Researcher: The target is an MmcQ/YjbR family DNA-binding protein from Actinomycetota, possibly a single domain of it: MTDTRAPPRPNDENDVVLGTAIETRIRQLALSFPETYEDHPWGDFPVFKVGANKVFAWLTVEPKAVQLTLKLTAEEREVAHLLPYVSVARYVGRYGWITATVTDEETLTAALEWLRESYWLKAPASVREAAWV

The starting design is a 64-residue minibinder: MDELVREIVEDLRRAGTSREKLAAIKILLEEEATPGLIAALEEVAEEMDPDSRRIARRFIRRVQ

Computed backbone of the complex, before any changes:
């Protein structure tokens, strides 16, 4: 006759998301693309790759955010940089990489779209043809 | 040209972790493996801890 599950009530309902939950959503999509895999060649630093060894995204997890780094075309990143949560990726920004600070459903929705674009941009033509057709 | 490479190297030398440097090195080599960038990345690799240096050298070797 006893109830033993009395979970606390921090903010478990609304739009507040934990960085690990955001990471899970990103990982799910990244690994859903053909020929992708997650690699940790440098420890606990998640890197998403396609084909033999092409990196299309990497991330770091913070308590309430994910810093997601991925590559966009010149047109796409010009638009992306209008948004306050997008910055030039450190070290590699001159090659078209951006970093998005993902904190909520709005920023996550945009990031997931960019993740698909980065995958498409980095995937070998043979992989894209198999996935597309 | 050389100025671009110097800026990249200076930024890498300020990086906080070897993991960040290794990720950047791999991506830079995928994007542009010019002789100037390779030589600069070899210098960065020599400044890293032994394990990271070995990994960085492997990345550099694979593009040559």
């Amino acid at each position: 006759m006893t109830d033993t599950r009395a979970p606390p009530r921090p903010n478990d309902e609304n739009d507040v998301v934990l960085g690990t939950a955001i990471e899970t959503r990103i990982r799910q999509l990244a690994l859903s693309f053909p020929e992708t895999y997650e690699d940790h060649p440098w420890g606990d630093f998640p890197v998403f790759k396609v084909g033999a060894n092409k990196v299309f995204a990497w991330l770091t997890v913070e308590p309430k955010a994910v810093q997601l780094t991925l590559k966009l075309t010149a047109e796409e990143r010009e638009v992306a940089h209008l948004l306050p949560y997008v910055s030039v990726a450190r070290y590699v920004g001159r090659y078209g990489w951006i970093t998005a600070t993902v904190t909520d459903e709005e920023t996550l929705t945009a990031a997931l779209e960019w993740l698909r674009e980065s995958y498409w941009l980095k995937a070998p033509a043979s992989v894209r043809e198999a996935a597309w057709v | 040209m050389d100025e671009l490479v110097r800026e990249i190297v200076e930024d890498l030398r300020r990086a906080g972790t070897s993991r960040e440097k290794l990720a950047a090195i791999k991506i830079l080599l995928e994007e542009e493996a010019t002789p100037g960038l390779i030589a600069a990345l070899e210098e960065v690799a020599e400044e890293m801890d032994p394990d990271s240096r070995r990994i960085a050298r492997r990345f550099i070797r694979r593009v040559q």

What does the site look like?

Modeller: The target's strands present V55, W58 and W97, and its loops add W42, F45, Y91, V92 and Y95. These nonpolar and aromatic groups are accompanied by positive K54, K71, R90, R94 and K122, and negative D44. The binder lays helix 2 across this surface, with helix 1 beside the target's R90, Y91 and R94, and helix 4 near its W42. All structures here, and all verdicts on binding, are computed rather than measured.

Researcher: In what direction, if any, would R14->M in the binder's helix 1 move binding?

Modeller: Predicted binding stays about where it is. R14 puts a positive charge near the target's R90. Methionine removes that charge, and a backbone hydrogen bond to R90 appears, but without evident benefit, so the starting design stays.

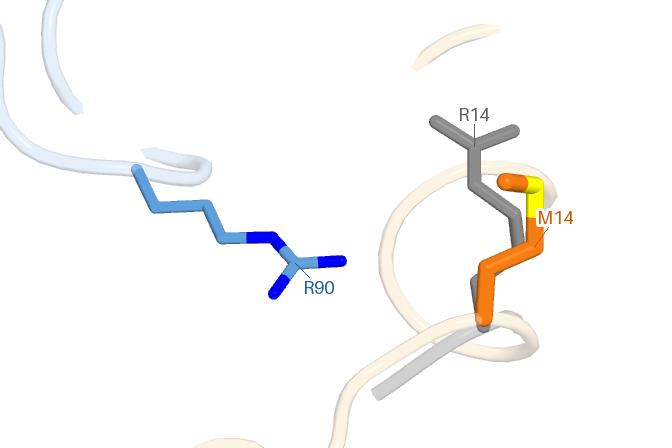
R14->M beside target R90, with the old side chain gray, the new one orange and target residues blue. Here and below, any dashes link polar atoms that lie close in one sampled model; only those that persist from model to model count as bonds in the text.

Researcher: Choose one label for R14->E: beneficial, detrimental or neutral.

Modeller: Neutral, by prediction. Glutamate could in principle attract the target's R90, but it cannot be placed reliably. Neither removing nor reversing the charge matters much, suggesting that the original repulsion costs little. The starting design remains the reference.

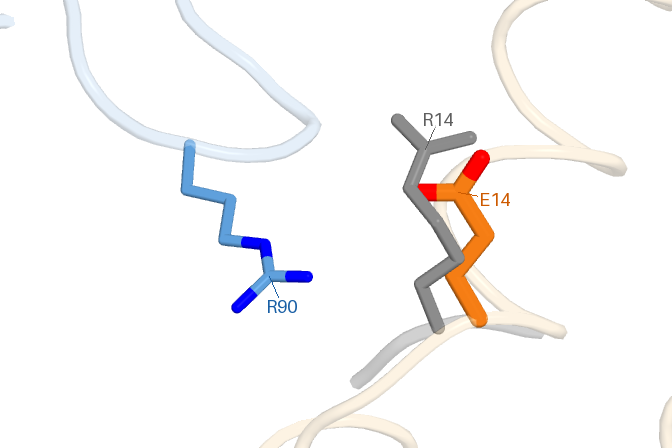
R14->E next to target R90.

Researcher: Should I prioritize the mutant with R14->Q, A15->N and A23->R?

Modeller: Yes, predicted binding rises greatly. In helix 1, Q14 has no persistent target contact, and N15, like the alanine, only grazes the target's R90 and Y91. In helix 2, R23 meets the same target rings as A23: W42, F45 and W58. Elsewhere, binder D2 gains a salt bridge to target R94, and binder I8 and E20 settle against target Y91.

Arginine's long chain and flat cationic tip plausibly suit those rings, though this mutant cannot apportion the credit. It becomes the best design so far, and all three mutations carry forward.

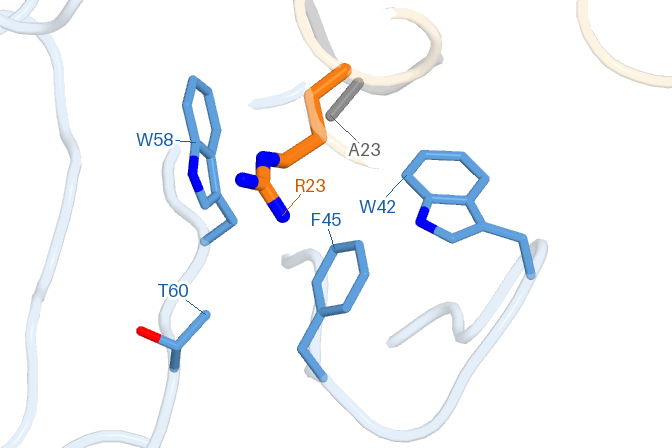
A23->R among target W42, F45, W58 and T60.

Researcher: Does adding G16->S, E31->A and E32->D leave affinity intact?

Modeller: No, predicted affinity drops sharply, and the mutant's pose is uncertain. Binder E31, in helix 2, forms salt bridges to target K71 and K122 and a hydrogen bond to W97, which alanine cannot supply. In the binder's loops, aspartate shortens E32's reach toward target Y95, and serine replaces a flexible glycine near target Y91. Any of these could contribute.

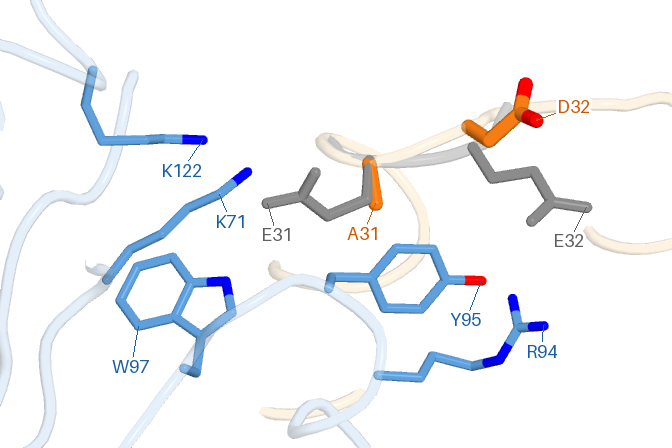
E31->A and E32->D overlaid on the earlier pose, with target K71, R94, Y95, W97 and K122.

Researcher: Does D11->Y in helix 1 reduce affinity?

Modeller: Yes, a large reduction is predicted. D11 pairs with the target's R90 and rests against its Y91. Tyrosine gives up the charge and adds bulk, either of which may matter, but its contacts are unresolved.

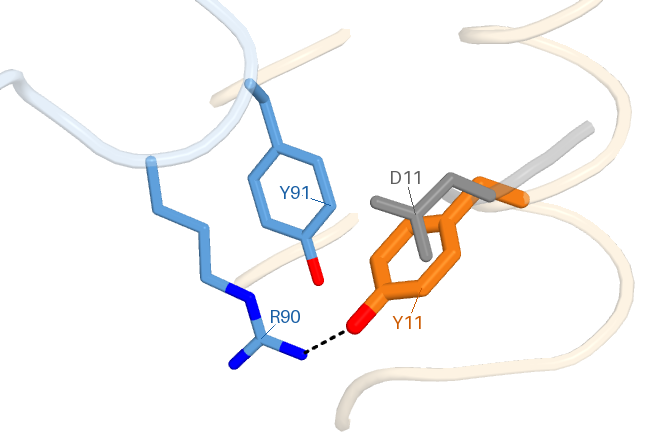
D11->Y beside target R90 and Y91.

Researcher: Which way would R19->D, I27->L and E30->I, all in helix 2, move binding?

Modeller: Steeply downward in the prediction, with a shifted pose. R19's salt bridge to target D44 disappears, and aspartate might be repelled there. L27 keeps target W58 but trades V55, V92 and W97 for Y91. I30 exchanges the glutamate's pairing with target K122 for nonpolar contacts around W42, F45 and W58. Binder K26 now pairs with target D44, but binder D2 and D11 lose their salt bridges. The new packing apparently fails to compensate.

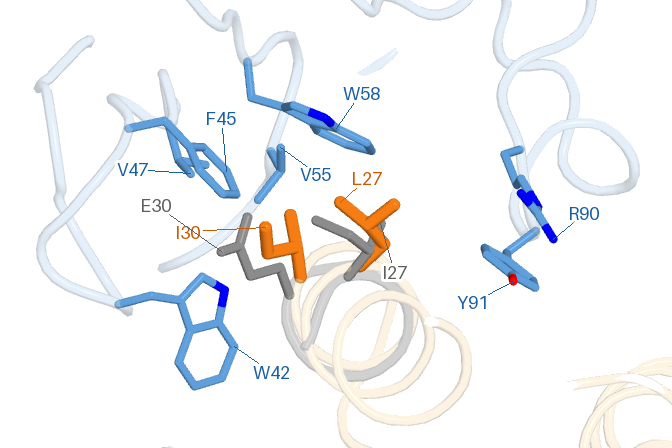
E30->I and I27->L, with the old binder overlaid on the new pose, near target W42, F45, V55, W58 and Y91.

Researcher: Is E32->Q beneficial, detrimental or neutral?

Modeller: Strongly detrimental, as modelled. This loop residue keeps its hydrogen bond to target Y95 but no longer lies against the ring. Losing a negative charge near target R94 may also count.

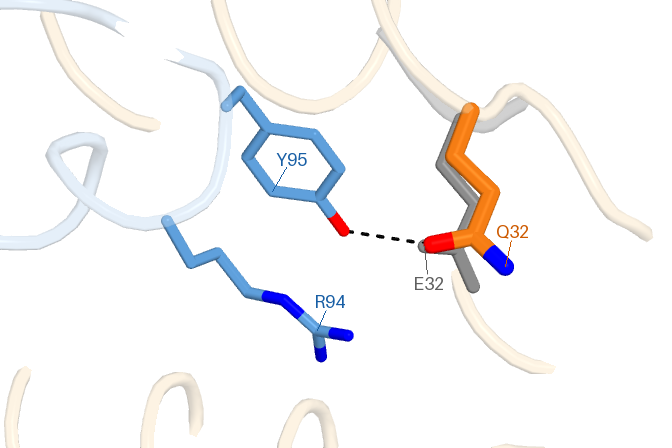
E32->Q with target R94 and Y95.

Researcher: Should D11->E be high on my list to make?

Modeller: No, expected binding falls substantially. Glutamate still touches target Y91, but the salt bridge to R90 is gone. Binder N15 gains a backbone hydrogen bond to Y91, while binder I8 and E20 leave that ring and D2 loses target R94. With charge preserved, side-chain length seems to be the problem.

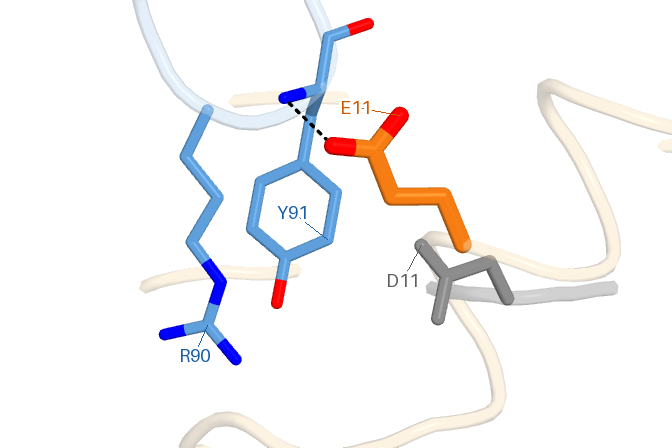
D11->E near target R90 and Y91.

Researcher: Is affinity preserved with N15->Q, A24->I and I55->L?

Modeller: No, computed affinity is far lower. Q15 remains peripheral, I24 in helix 2 reaches target V92 as well as Y91, and L55 in helix 4 engages target W42 more fully. However, binder R19 swaps its salt bridge with target D44 for a hydrogen bond to W42's backbone, binder E20 loses Y91, and binder R23 loses W42. Extra bulk at position 24 might displace its neighbours, but that mutation is not isolated.

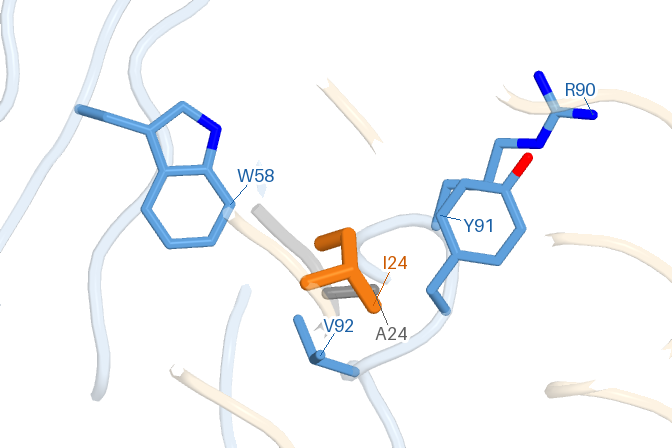
A24->I with target W58, R90, Y91 and V92.

Researcher: Does E31->I alone lower affinity?

Modeller: Yes, predicted affinity falls a long way. No dependable placement emerges, but isoleucine cannot reproduce glutamate's polar bonds to target K71, K122 and W97. Although E31 also touches target Y95, a purely nonpolar side chain appears insufficient.

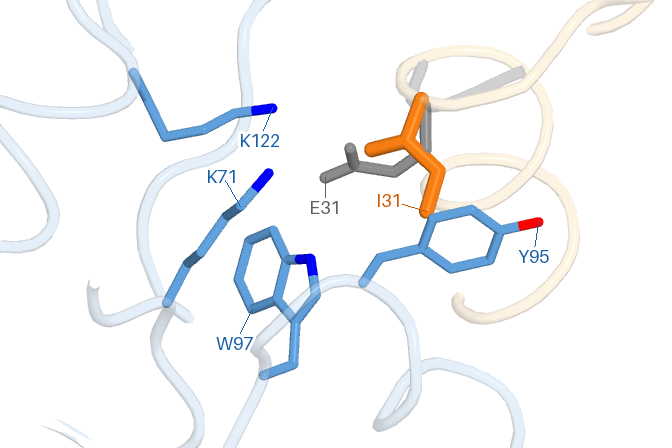
E31->I overlaid on the earlier pose, with target K71, Y95, W97 and K122.

Researcher: Where would G16->Y, R23->Y and L28->I take binding?

Modeller: Far downward, the prediction says, leaving the new contacts unclear. The mutant replaces a loop glycine with a ring, removes the arginine from the target's aromatic cluster, and moves the branch point of the side chain resting on target V92 and Y95. Their effects cannot be separated.

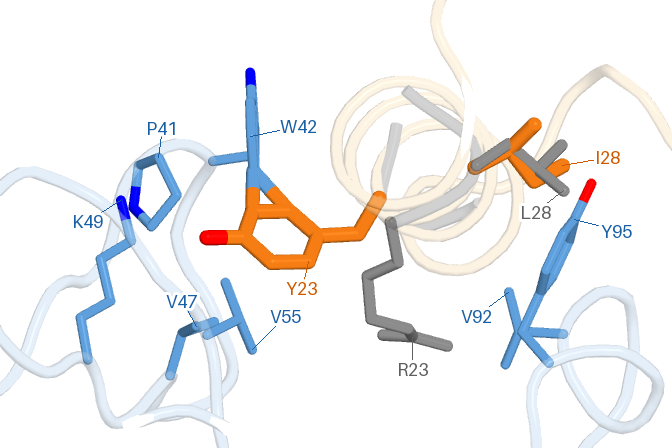
R23->Y and L28->I, with target residues including W42, V55, V92 and Y95.

Researcher: How would you label I8->Y, D11->F and G16->L together?

Modeller: Highly detrimental to predicted binding. In helix 1, I8 fits against target Y91 and R94, and D11 pairs with target R90. Larger rings may crowd that face, phenylalanine cannot form the salt bridge, and leucine may restrict the loop. Without a trustworthy pose, these remain possibilities.

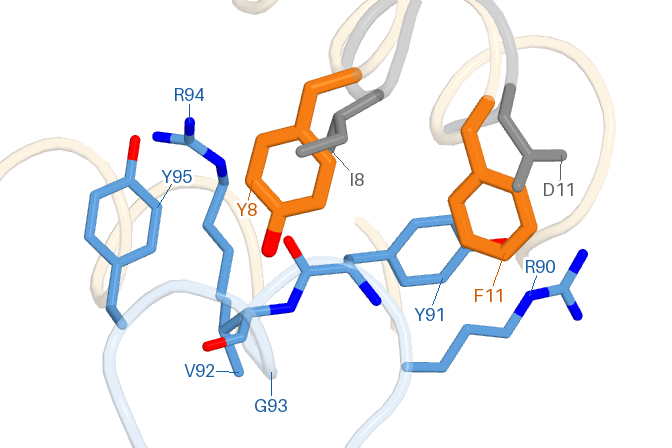
D11->F and I8->Y overlaid on the earlier pose, along target residues R90 through Y95.

Researcher: Does R23->H deserve priority?

Modeller: No, modelled binding is much weaker. Histidine still meets target W42, F45 and W58, and the only loss elsewhere is binder E20's contact with target Y91, so the contacts explain little. Histidine is shorter and mostly uncharged, which suggests that arginine's reach or its cation–π attraction matters.

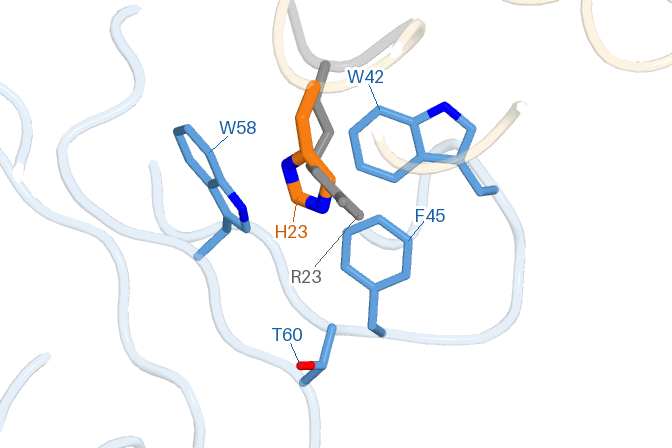
R23->H among target W42, F45, W58 and T60.

Researcher: Does affinity hold with L4->K, D11->Y and E32->T?

Modeller: No, it is predicted to drop heavily, with no reliable arrangement for the new residues. D11->Y is already damaging alone and could suffice. In addition, lysine brings positive charge to helix 1 near target R94, and threonine lacks E32's charge and reach toward target Y95.

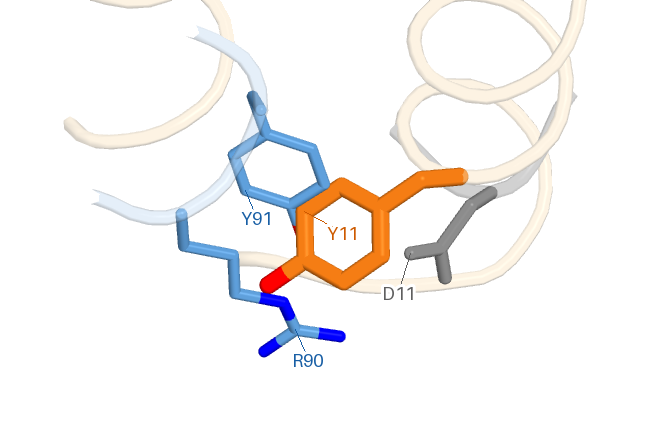
D11->Y overlaid on the earlier pose, beside target R90 and Y91.

Researcher: Would I27->Q weaken binding?

Modeller: Yes, greatly, according to the prediction. I27 sits among the target's V55, W58, V92 and W97. Glutamine's position is uncertain, but burying a polar amide there would probably sacrifice both hydrophobic packing and hydrogen bonds to water.

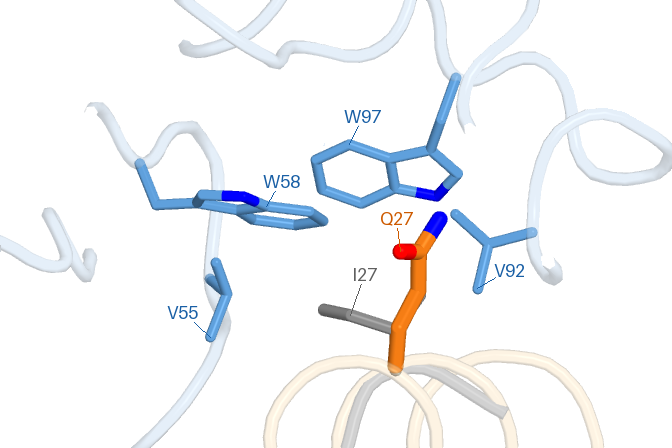
I27->Q overlaid on the earlier pose, with target V55, W58, V92 and W97.

Researcher: In what direction does E30->V move binding?

Modeller: Sharply downward, as computed. E30 lies along target K54 and V55, hydrogen-bonds to V55's backbone and forms a salt bridge with K122. Valine has no well-defined pose here, and its short hydrocarbon side chain offers neither polar interaction.

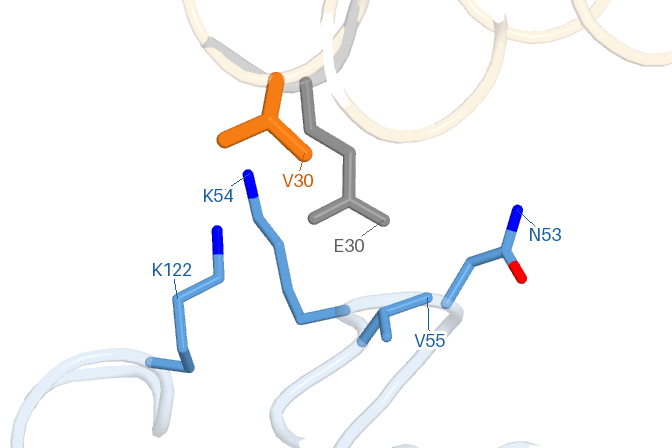
E30->V overlaid on the earlier pose, with target N53, K54, V55 and K122.

Researcher: And which label fits E30->W?

Modeller: Detrimental, by a wide predicted margin, and again the contacts are unsettled. Small and large nonpolar replacements both fare badly, which points to a need for the carboxylate.

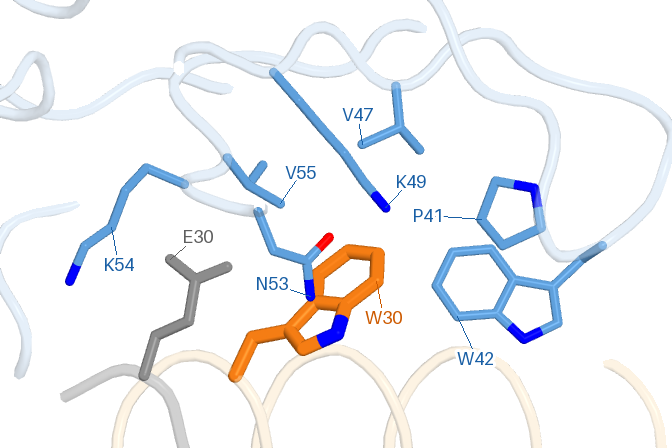
E30->W with target residues including W42, K49, N53, K54 and V55.

Researcher: Should I prioritize L28->Y in helix 2?

Modeller: No, predicted binding falls, though less severely. Tyrosine retains leucine's contacts with target V92 and Y95, and adds packing against Y91 and a hydrogen bond to its backbone. Binder N15 and K21 gain contacts too. Yet binder D2 and D11 lose their salt bridges, and I8 loses target Y91. Accommodating the ring seems to cost more than it returns.

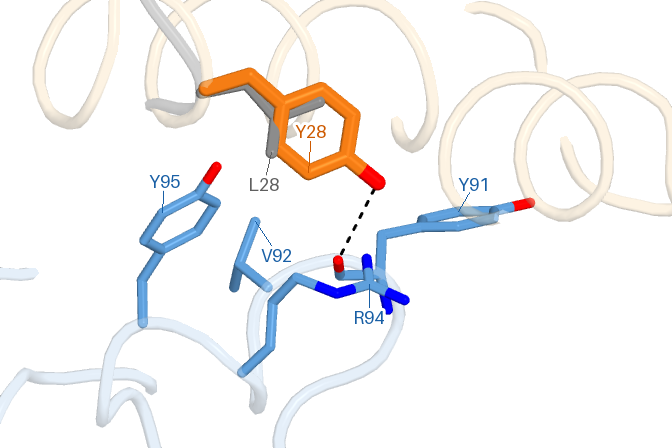
L28->Y with target Y91, V92, R94 and Y95.

Researcher: Does L4->A leave affinity intact?

Modeller: Predicted affinity actually increases, making this the best design so far. Leucine and alanine both merely brush target R94, so the contacts at this position do not explain the gain. Alanine may favor the start of helix 1 while shedding unneeded bulk.

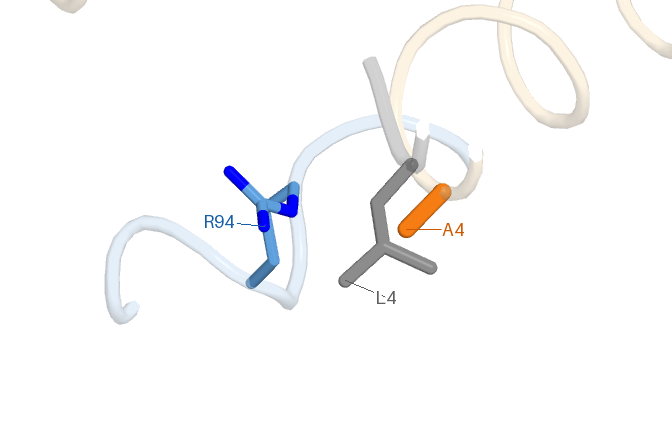
L4->A near target R94.

Researcher: Which design is best overall?

Modeller: The one carrying L4->A, R14->Q, A15->N and A23->R: MDEAVREIVEDLRQNGTSREKLRAIKILLEEEATPGLIAALEEVAEEMDPDSRRIARRFIRRVQ

It is predicted to bind far better than the start, with a confidently modelled interface. Binder E20 now forms the salt bridge to target R90, while binder D11 keeps its contact with Y91. Binder D2 and E32 both pair with target R94.

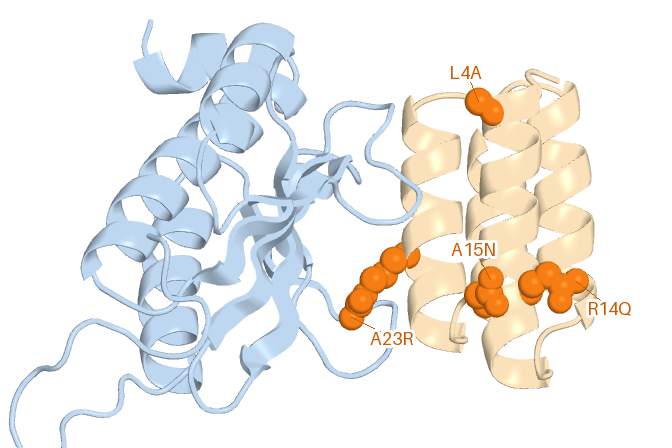
The final complex, with the target pale blue, the binder pale orange and side chains that differ from the start as orange spheres.

Researcher: What does this target want from a binder?

Modeller: The predictions favor an interface carried by helix 2, with a nonpolar centre and acidic flanks. Binder I27 suits the target patch of V55, W58, V92 and W97, and binder L28 suits V92 and Y95. Arginine is preferred to histidine at position 23, against target W42 and W58. Glutamates at 30, 31 and 32 serve target K122, K71 and R94 while supplying hydrogen bonds. In helix 1, position 11 favors aspartate, position 4 favors alanine over leucine, and position 14 is tolerant.

The predictions argue against removing those acidic groups, lengthening D11, making position 27 polar or putting tyrosine at 28. Added contacts appear to be a poor trade here when they displace the surrounding salt bridges.